Interviewer: The target is the Fe-S cluster assembly ATPase SufC: MLTINGLKASVDGKQILRGLDLQVNDGEVHAIMGPNGSGKSTLAQVLAGRDSFSVDGGSVTWDGRDMLELATEERAREGLFLAFQYPVEIPGVSNAYFLKAAVNAVRRHRGLPELDAMDFLARVKAEMKAVGMREEFLYRSVNEGFSGGEKKRNEVLQMALLEPSLAILDETDSGLDIDALRVVADGVNRLRSPDRSMVVITHYQRLLDYIVPDKVHVLAQGRIIRSGGPELAHELEERGYAWLLEGAAGQGQGAPATGPARAAAAAQSGAKR

The starting design is a 76-residue minibinder: DDDDDDDDDDDDEELRERASKAALSAFPAPYLFPGKEEEEKREKLIKEVRKIFGEYEANDDDDDLRRRLRRWRRRR

The two are predicted to dock like this:
Amino acid sequence: MLTINGLKASVDGKQILRGLDLQVNDGEVHAIMGPNGSGKSTLAQVLAGRDSFSVDGGSVTWDGRDMLELATEERAREGLFLAFQYPVEIPGVSNAYFLKAAVNAVRRHRGLPELDAMDFLARVKAEMKAVGMREEFLYRSVNEGFSGGEKKRNEVLQMALLEPSLAILDETDSGLDIDALRVVADGVNRLRSPDRSMVVITHYQRLLDYIVPDKVHVLAQGRIIRSGGPELAHELEERGYAWLLEGAAGQGQGAPATGPARAAAAAQSGAKR
Amino acid sequence: DDDDDDDDDDDDEELRERASKAALSAFPAPYLFPGKEEEEKREKLIKEVRKIFGEYEANDDDDDLRRRLRRWRRRR
């Protein structure tokens, strides 16, 4: 179970997360949506353990463990997978050696036997076939010359190989490329299980037509302002974010925070749908 | 990759642990935080990973990963 209570975080002295609350039960798939500037990417980076942010308050626990006190690699060993799109290109570093080192580190931590070269290659080849990724990418340098679709296939490949108990997928940069959306959705749906919780962070309501999450959350101005079932994503597709942000939508371009009571009032006026 | 000033004294296990840590730390994507400070952190991390994996790949004691990868390259 992932539990976030009152999470506050800043970048360069500017507070971005302003008291974020979230609970993800085991085996659930949750989506986090929101307008640009809402704090979605900041949340992903705080969960990754990046040192580019200041955590100003609150707590983040995974299976009762304080996640905020763990370094990025320690979180990965504990079963966190965070899809940061791509490692940067690292010329001269074999993708096969990079992946094997990561997979065996996680296996060692879990008390599982490490994979030797033969067992590793058999597993990687099977997973590459499953995501439609060509084997030649395994012997290339890390992320050398990947296309957008290859990037998303690599994200799913890494998740499948590491077998996380919690996966955070930051899809805020996926754009409107339907191939990229389908790759991510197919990956999530294939890897969905009672033993894996997932959080998909996205701008794009259409991604959630393919995934169909258990819960949808709307992040605005550093807070969750609305939570609901998968039908909330459809409402956002039809109506945009403005109806949830009604208190300030008519005044300007900014997206002010609105509380859950405001969203409930908007739902009661649903005759305008 | 002959930079073996090791307080760790040894060896294959310590090198594997350094490689594991480097791989699991995952590089931050620049799309989230453009800027000189983030670029400098990324460049420093790339240099560190290249050094660690240069050593790690050279000292691979797995029975044939290096050989299998060379065969794949030659078939191209």

Where does it sit?

Designer: Its first helix lies against target Glu73, Arg77, Phe98, Ala102 and Arg108. The second covers the target loop from Val88 to Val93, and the third rests on target Tyr97, Leu121 and Tyr139. All structures and binding changes here are computed, not measured. Each design is compared with the parent, the best so far.

Interviewer: Does Asp64Ser make a poorer binder than the parent?

Designer: No, a predicted equivalent. Both side chains only graze target Ala117 from the third helix, so there seems little to lose. The parent stays.

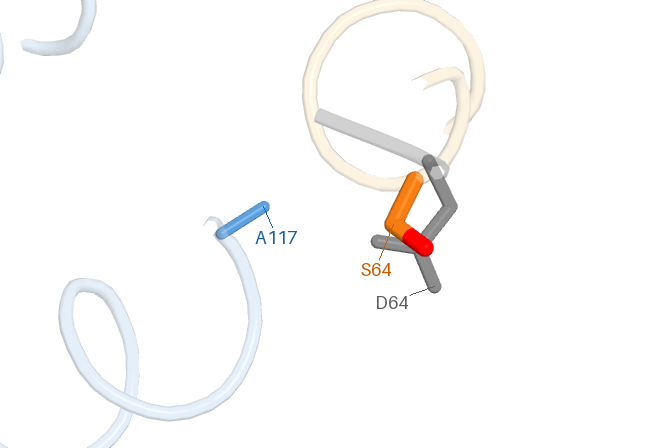
Asp64Ser beside target Ala117, with the old side chain gray, the new one orange and target residues blue. Here and below, any dashes link polar atoms that lie close in one sampled model; some don't hold up in repeat predictions, and the text doesn't count them.

Interviewer: How does Ala23Met change binding?

Designer: It sharply erodes predicted binding and is dropped. Methionine meets the same target residues as alanine, Phe98 and Ala102, but binder Ser20 loses its hydrogen bond to target Arg108. The longer side chain probably crowds a tight spot.

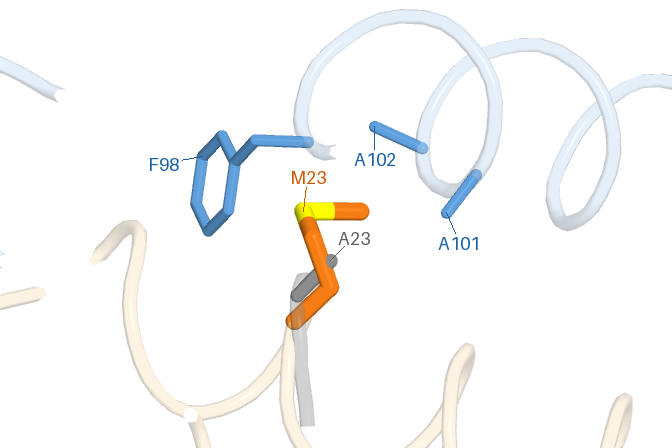
Ala23Met with target Phe98, Ala101 and Ala102.

Interviewer: Does Arg76Trp strengthen the hold?

Designer: No, modelled binding stays roughly where it was, so we keep arginine. Its salt bridge to target Glu136 gives way to a glancing contact, suggesting that this pairing at the binder's tip contributes little.

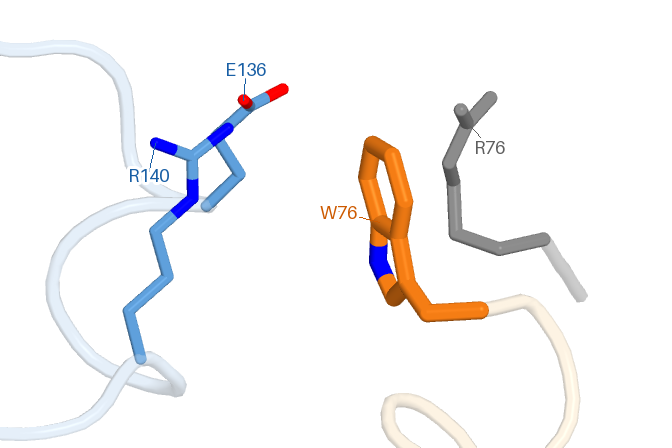
Arg76Trp near target Glu136 and Arg140, with the old binder overlaid on the new pose.

Interviewer: Does Tyr31Ser hurt?

Designer: No, predicted binding is essentially unchanged, and the parent stands. Tyrosine has no steady target contact in this pose, and serine merely brushes target Gln45.

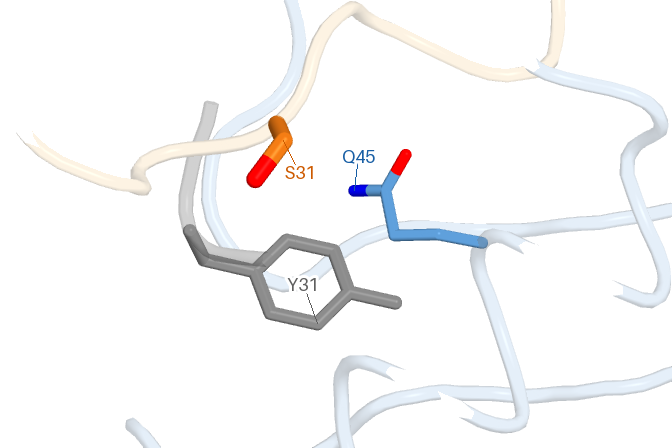
Tyr31Ser near target Gln45, with the old binder overlaid on the new pose.

Interviewer: Is binding preserved, improved or reduced with Ser20Trp and Lys21Trp together?

Designer: Greatly reduced in the prediction, so both are discarded. Serine hydrogen-bonds to target Arg108 and lysine lies against target Glu73, but the variant cannot be placed with confidence. Two bulky rings may be too much, though neither can be blamed individually.

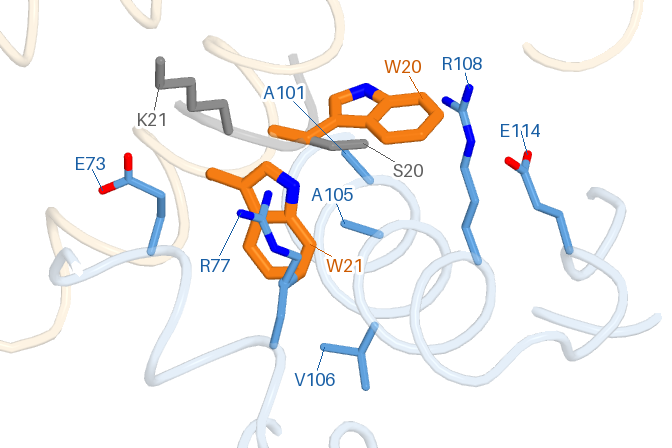
Ser20Trp and Lys21Trp with target residues including Glu73, Arg77, Ala105 and Arg108.

Interviewer: What's the outcome of Ser25Lys?

Designer: A predicted improvement, and it becomes the parent. Serine hardly reaches target Thr72 and Glu73, whereas lysine packs against Glu73, whose negative charge may suit it. Binder Pro30 also gains target Val88, and binder Tyr31 gains target Gln45 and Phe84. Some other contacts go, so the benefit may come from the region resettling.

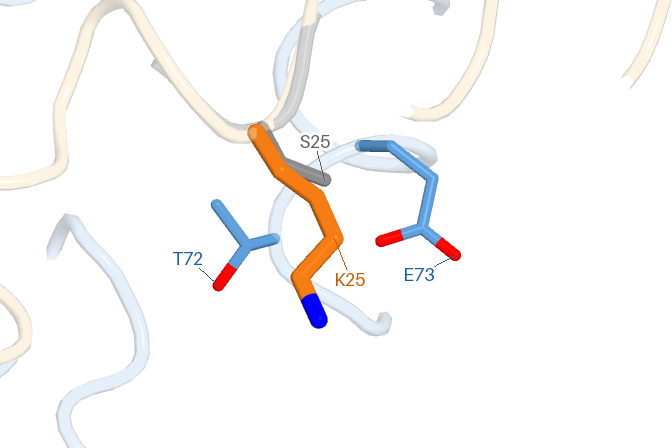
Ser25Lys with target Thr72 and Glu73.

Interviewer: Is the Ala23Leu design a poorer binder than this parent?

Designer: Yes, far poorer by prediction, so alanine stays. Leucine keeps target Phe98 but trades Ala102 for Ala101. Binder Leu24 loses target Ala102 too, and binder Ser20 loses hydrogen bonds to target Arg108 and the Ala101 backbone. Extra bulk seems to unseat the helix.

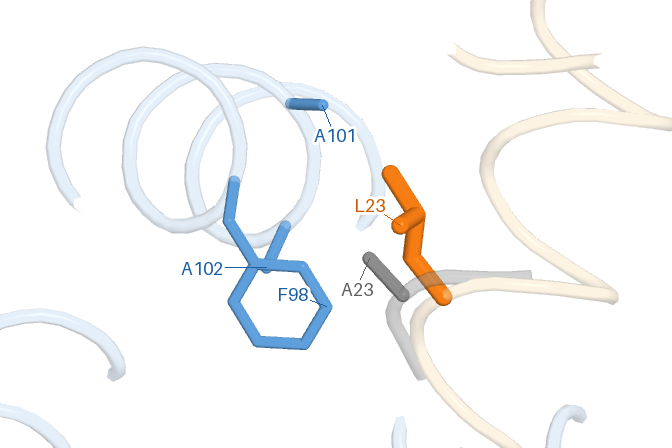
Ala23Leu with target Phe98, Ala101 and Ala102.

Interviewer: What do Phe27Ile and Arg50Gln together do?

Designer: They leave computed binding about as is, and neither is kept. Isoleucine holds on to target Phe98 and picks up Phe81, giving up phenylalanine's contacts with Ala102, Gln158 and Leu162. In the second helix, glutamine preserves arginine's hydrogen bond to the target Pro91 backbone. Each plausibly retains the essential chemistry.

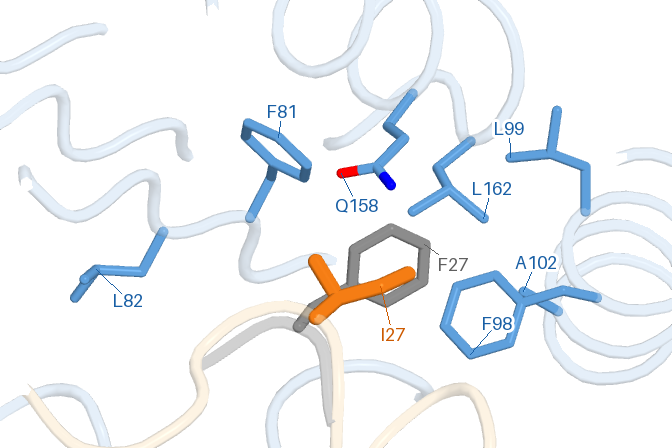
Phe27Ile with target residues including Phe81, Phe98, Gln158 and Leu162.

Interviewer: Do Arg50Leu and Leu65Met strengthen the hold?

Designer: No, predicted binding gets much weaker, and the pair is dropped. Leucine's side chain cannot hydrogen-bond to target Pro91 and scarcely reaches it or Val93. Methionine at 65 keeps target Tyr97 but exchanges Ala96 and Leu121 for Lys100 and Ala117. The pose shifts, and binder Arg16 loses its salt bridge to target Glu114. The missing hydrogen bond is a suspect, but either substitution could be responsible.

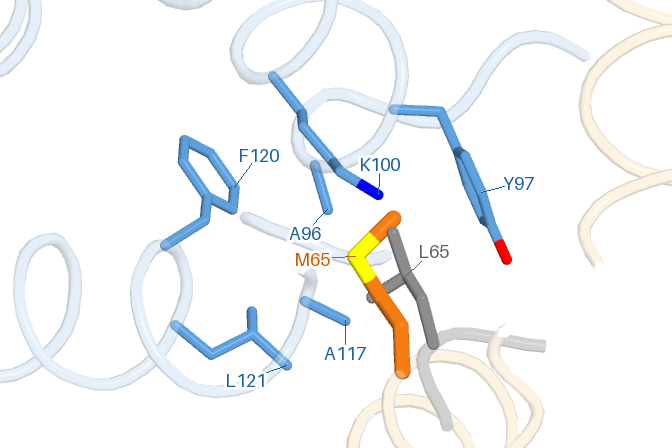
Leu65Met with target residues including Ala96, Tyr97, Lys100 and Leu121.

Interviewer: Does Ser20Tyr hurt?

Designer: No, modelled binding hardly moves, and serine stays. Tyrosine gives up the hydrogen bonds to target Ala101 and Arg108, but packs along that target helix and hydrogen-bonds to target Glu114. Binder Arg16 loses its bridge to that glutamate. Gains and losses seem to cancel, and a large ring can fit here.

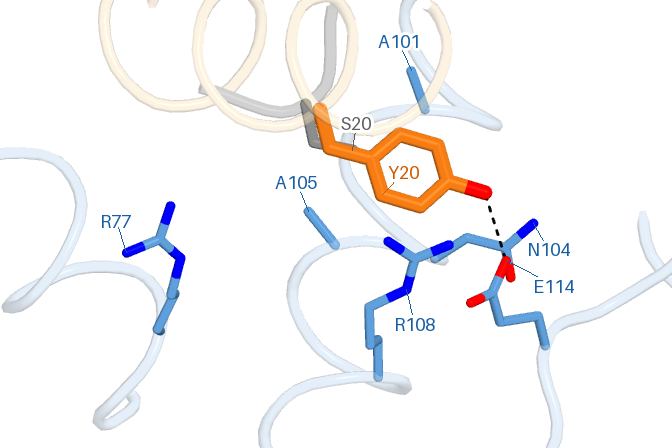
Ser20Tyr with target residues including Ala101, Ala105, Arg108 and Glu114.

Interviewer: Is binding preserved, improved or reduced following Pro28Phe?

Designer: Improved, the model predicts, giving a new parent. Proline touches only target Thr72, while phenylalanine also reaches Ala48, Ala76, Leu80 and Leu82. The ring likely fills a hydrophobic pocket that proline leaves vacant.

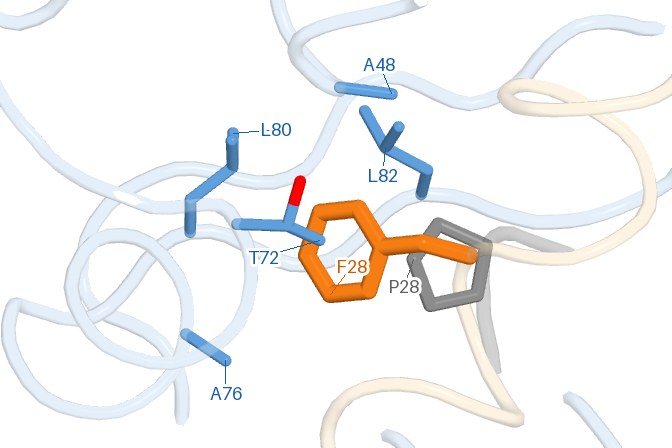
Pro28Phe with target Ala48, Thr72, Ala76, Leu80 and Leu82.

Interviewer: What's the outcome of Tyr31Ser with Glu57Ile?

Designer: A predicted reduction, so neither is kept. In this parent, Tyr31 packs against target residues including Ala44, Gln45 and Leu82, and hydrogen-bonds to the backbone of Ala83 and Gln85. Serine moves to target Tyr86 and Val88 instead. Isoleucine keeps target Tyr97 but loses glutamate's hydrogen bond to the target Ser94 backbone. Tyr31 may matter now that it is engaged, though this pair cannot isolate it.

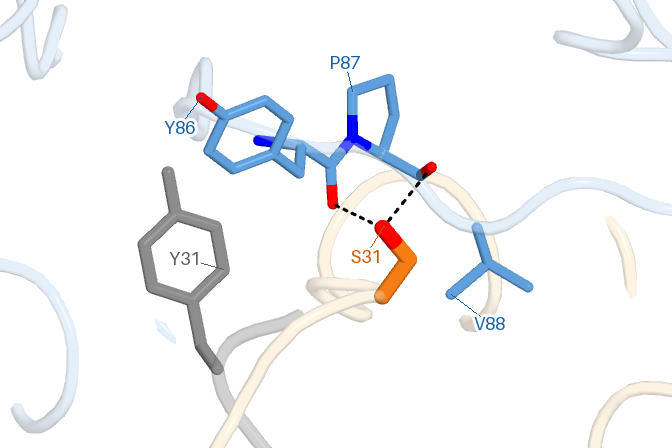
Tyr31Ser near target Tyr86, Pro87 and Val88, with the old binder overlaid on the new pose.

Interviewer: With Phe28 in place, does Ala23Leu make a poorer binder?

Designer: Yes, a poorer one by prediction, and it is dropped. Leucine adds target Ala101 to alanine's Phe98 and Ala102, yet binder Ser20 again loses its hydrogen bonds to target Ala101 and Arg108. Touching more residues apparently does not make up for crowding.

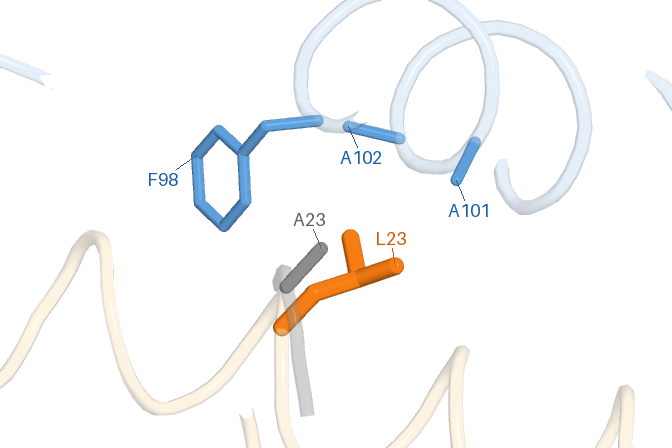
Ala23Leu in the Phe28 parent, with target Phe98, Ala101 and Ala102.

Interviewer: How does Ser20Glu change binding?

Designer: It leaves predicted binding much as it is, so the parent stays. Glutamate replaces serine's hydrogen bonds with a salt bridge to target Arg108, but binder Glu17 loses its bridges to target Arg77 and Arg108. That looks like an exchange of partners with no net gain.

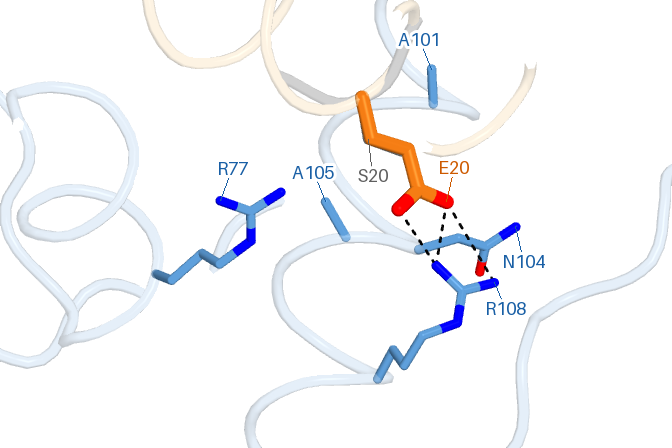
Ser20Glu with target Arg77, Ala101, Asn104, Ala105 and Arg108.

Interviewer: Does Glu38Gly strengthen the hold?

Designer: No, computed binding stays about level, and glutamate remains. Glycine forfeits a salt bridge to target Arg50 and a hydrogen bond to target Ser52, so those links from the second helix appear dispensable.

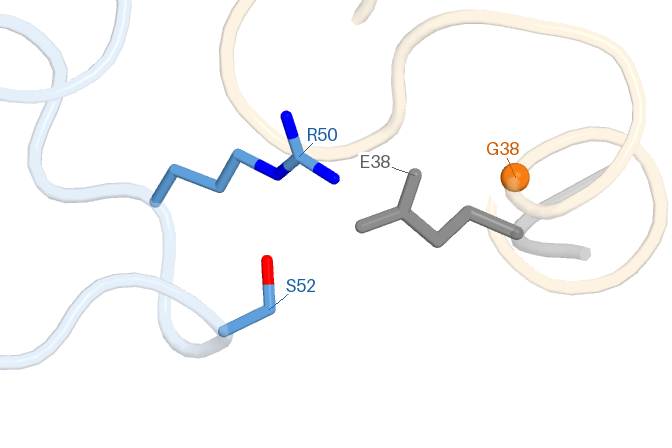
Glu38Gly with target Arg50 and Ser52.

Interviewer: Do Phe27Leu and Asp64Glu hurt?

Designer: No, they are predicted to help, and both are kept. Leucine retains target Phe98 and Gln158 while releasing Ala102 and Leu162. Glutamate packs against target Ala117 and Met118, where aspartate only skims Ala117. Binder Glu37 also gains a salt bridge to target Arg50. Longer reach at 64 or an easier fit at 27 could explain it, but neither substitution is tested alone.

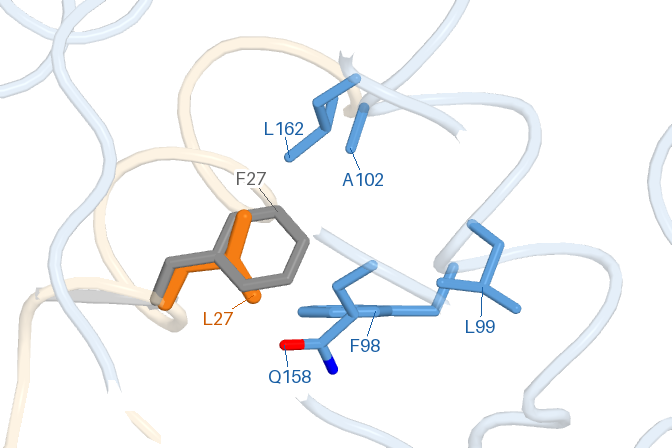
Phe27Leu with target Phe98, Leu99, Ala102, Gln158 and Leu162.

Interviewer: Which design is best overall?

Designer: That one, carrying Ser25Lys, Phe27Leu, Pro28Phe and Asp64Glu. It has a confidently modelled interface and is predicted to bind far better than the start: DDDDDDDDDDDDEELRERASKAALKALFAPYLFPGKEEEEKREKLIKEVRKIFGEYEANDDDDELRRRLRRWRRRR

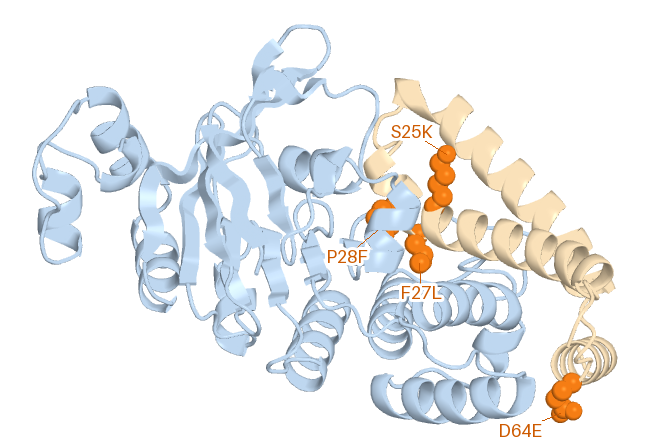
The final complex, with the target pale blue, the binder pale orange and side chains that differ from the start as orange spheres.

Interviewer: What does this target want from a binder?

Designer: The predictions favor a closely fitted, largely hydrophobic first helix. That means alanine at binder position 23 against target Phe98 and Ala102, a nonpolar side chain such as leucine at 27, and phenylalanine at 28 reaching target Leu80 and Leu82. Lysine at 25 is favored, perhaps indirectly, since it has no steady contact in the final model. Tyr31 looks worth keeping once seated.

Further along, they lean toward a hydrogen-bond donor at binder position 50 for the target Pro91 backbone, glutamate at 64 and leucine at 65, though that evidence comes from paired substitutions. Binder Leu24 and Phe53 also pack broadly but are untested. Position 20 accepts serine, tyrosine or glutamate, and the salt bridges at 38 and 76 seem optional. The predictions argue against bulk at 23, tryptophans at both 20 and 21, and the pairings Arg50Leu with Leu65Met and Tyr31Ser with Glu57Ile.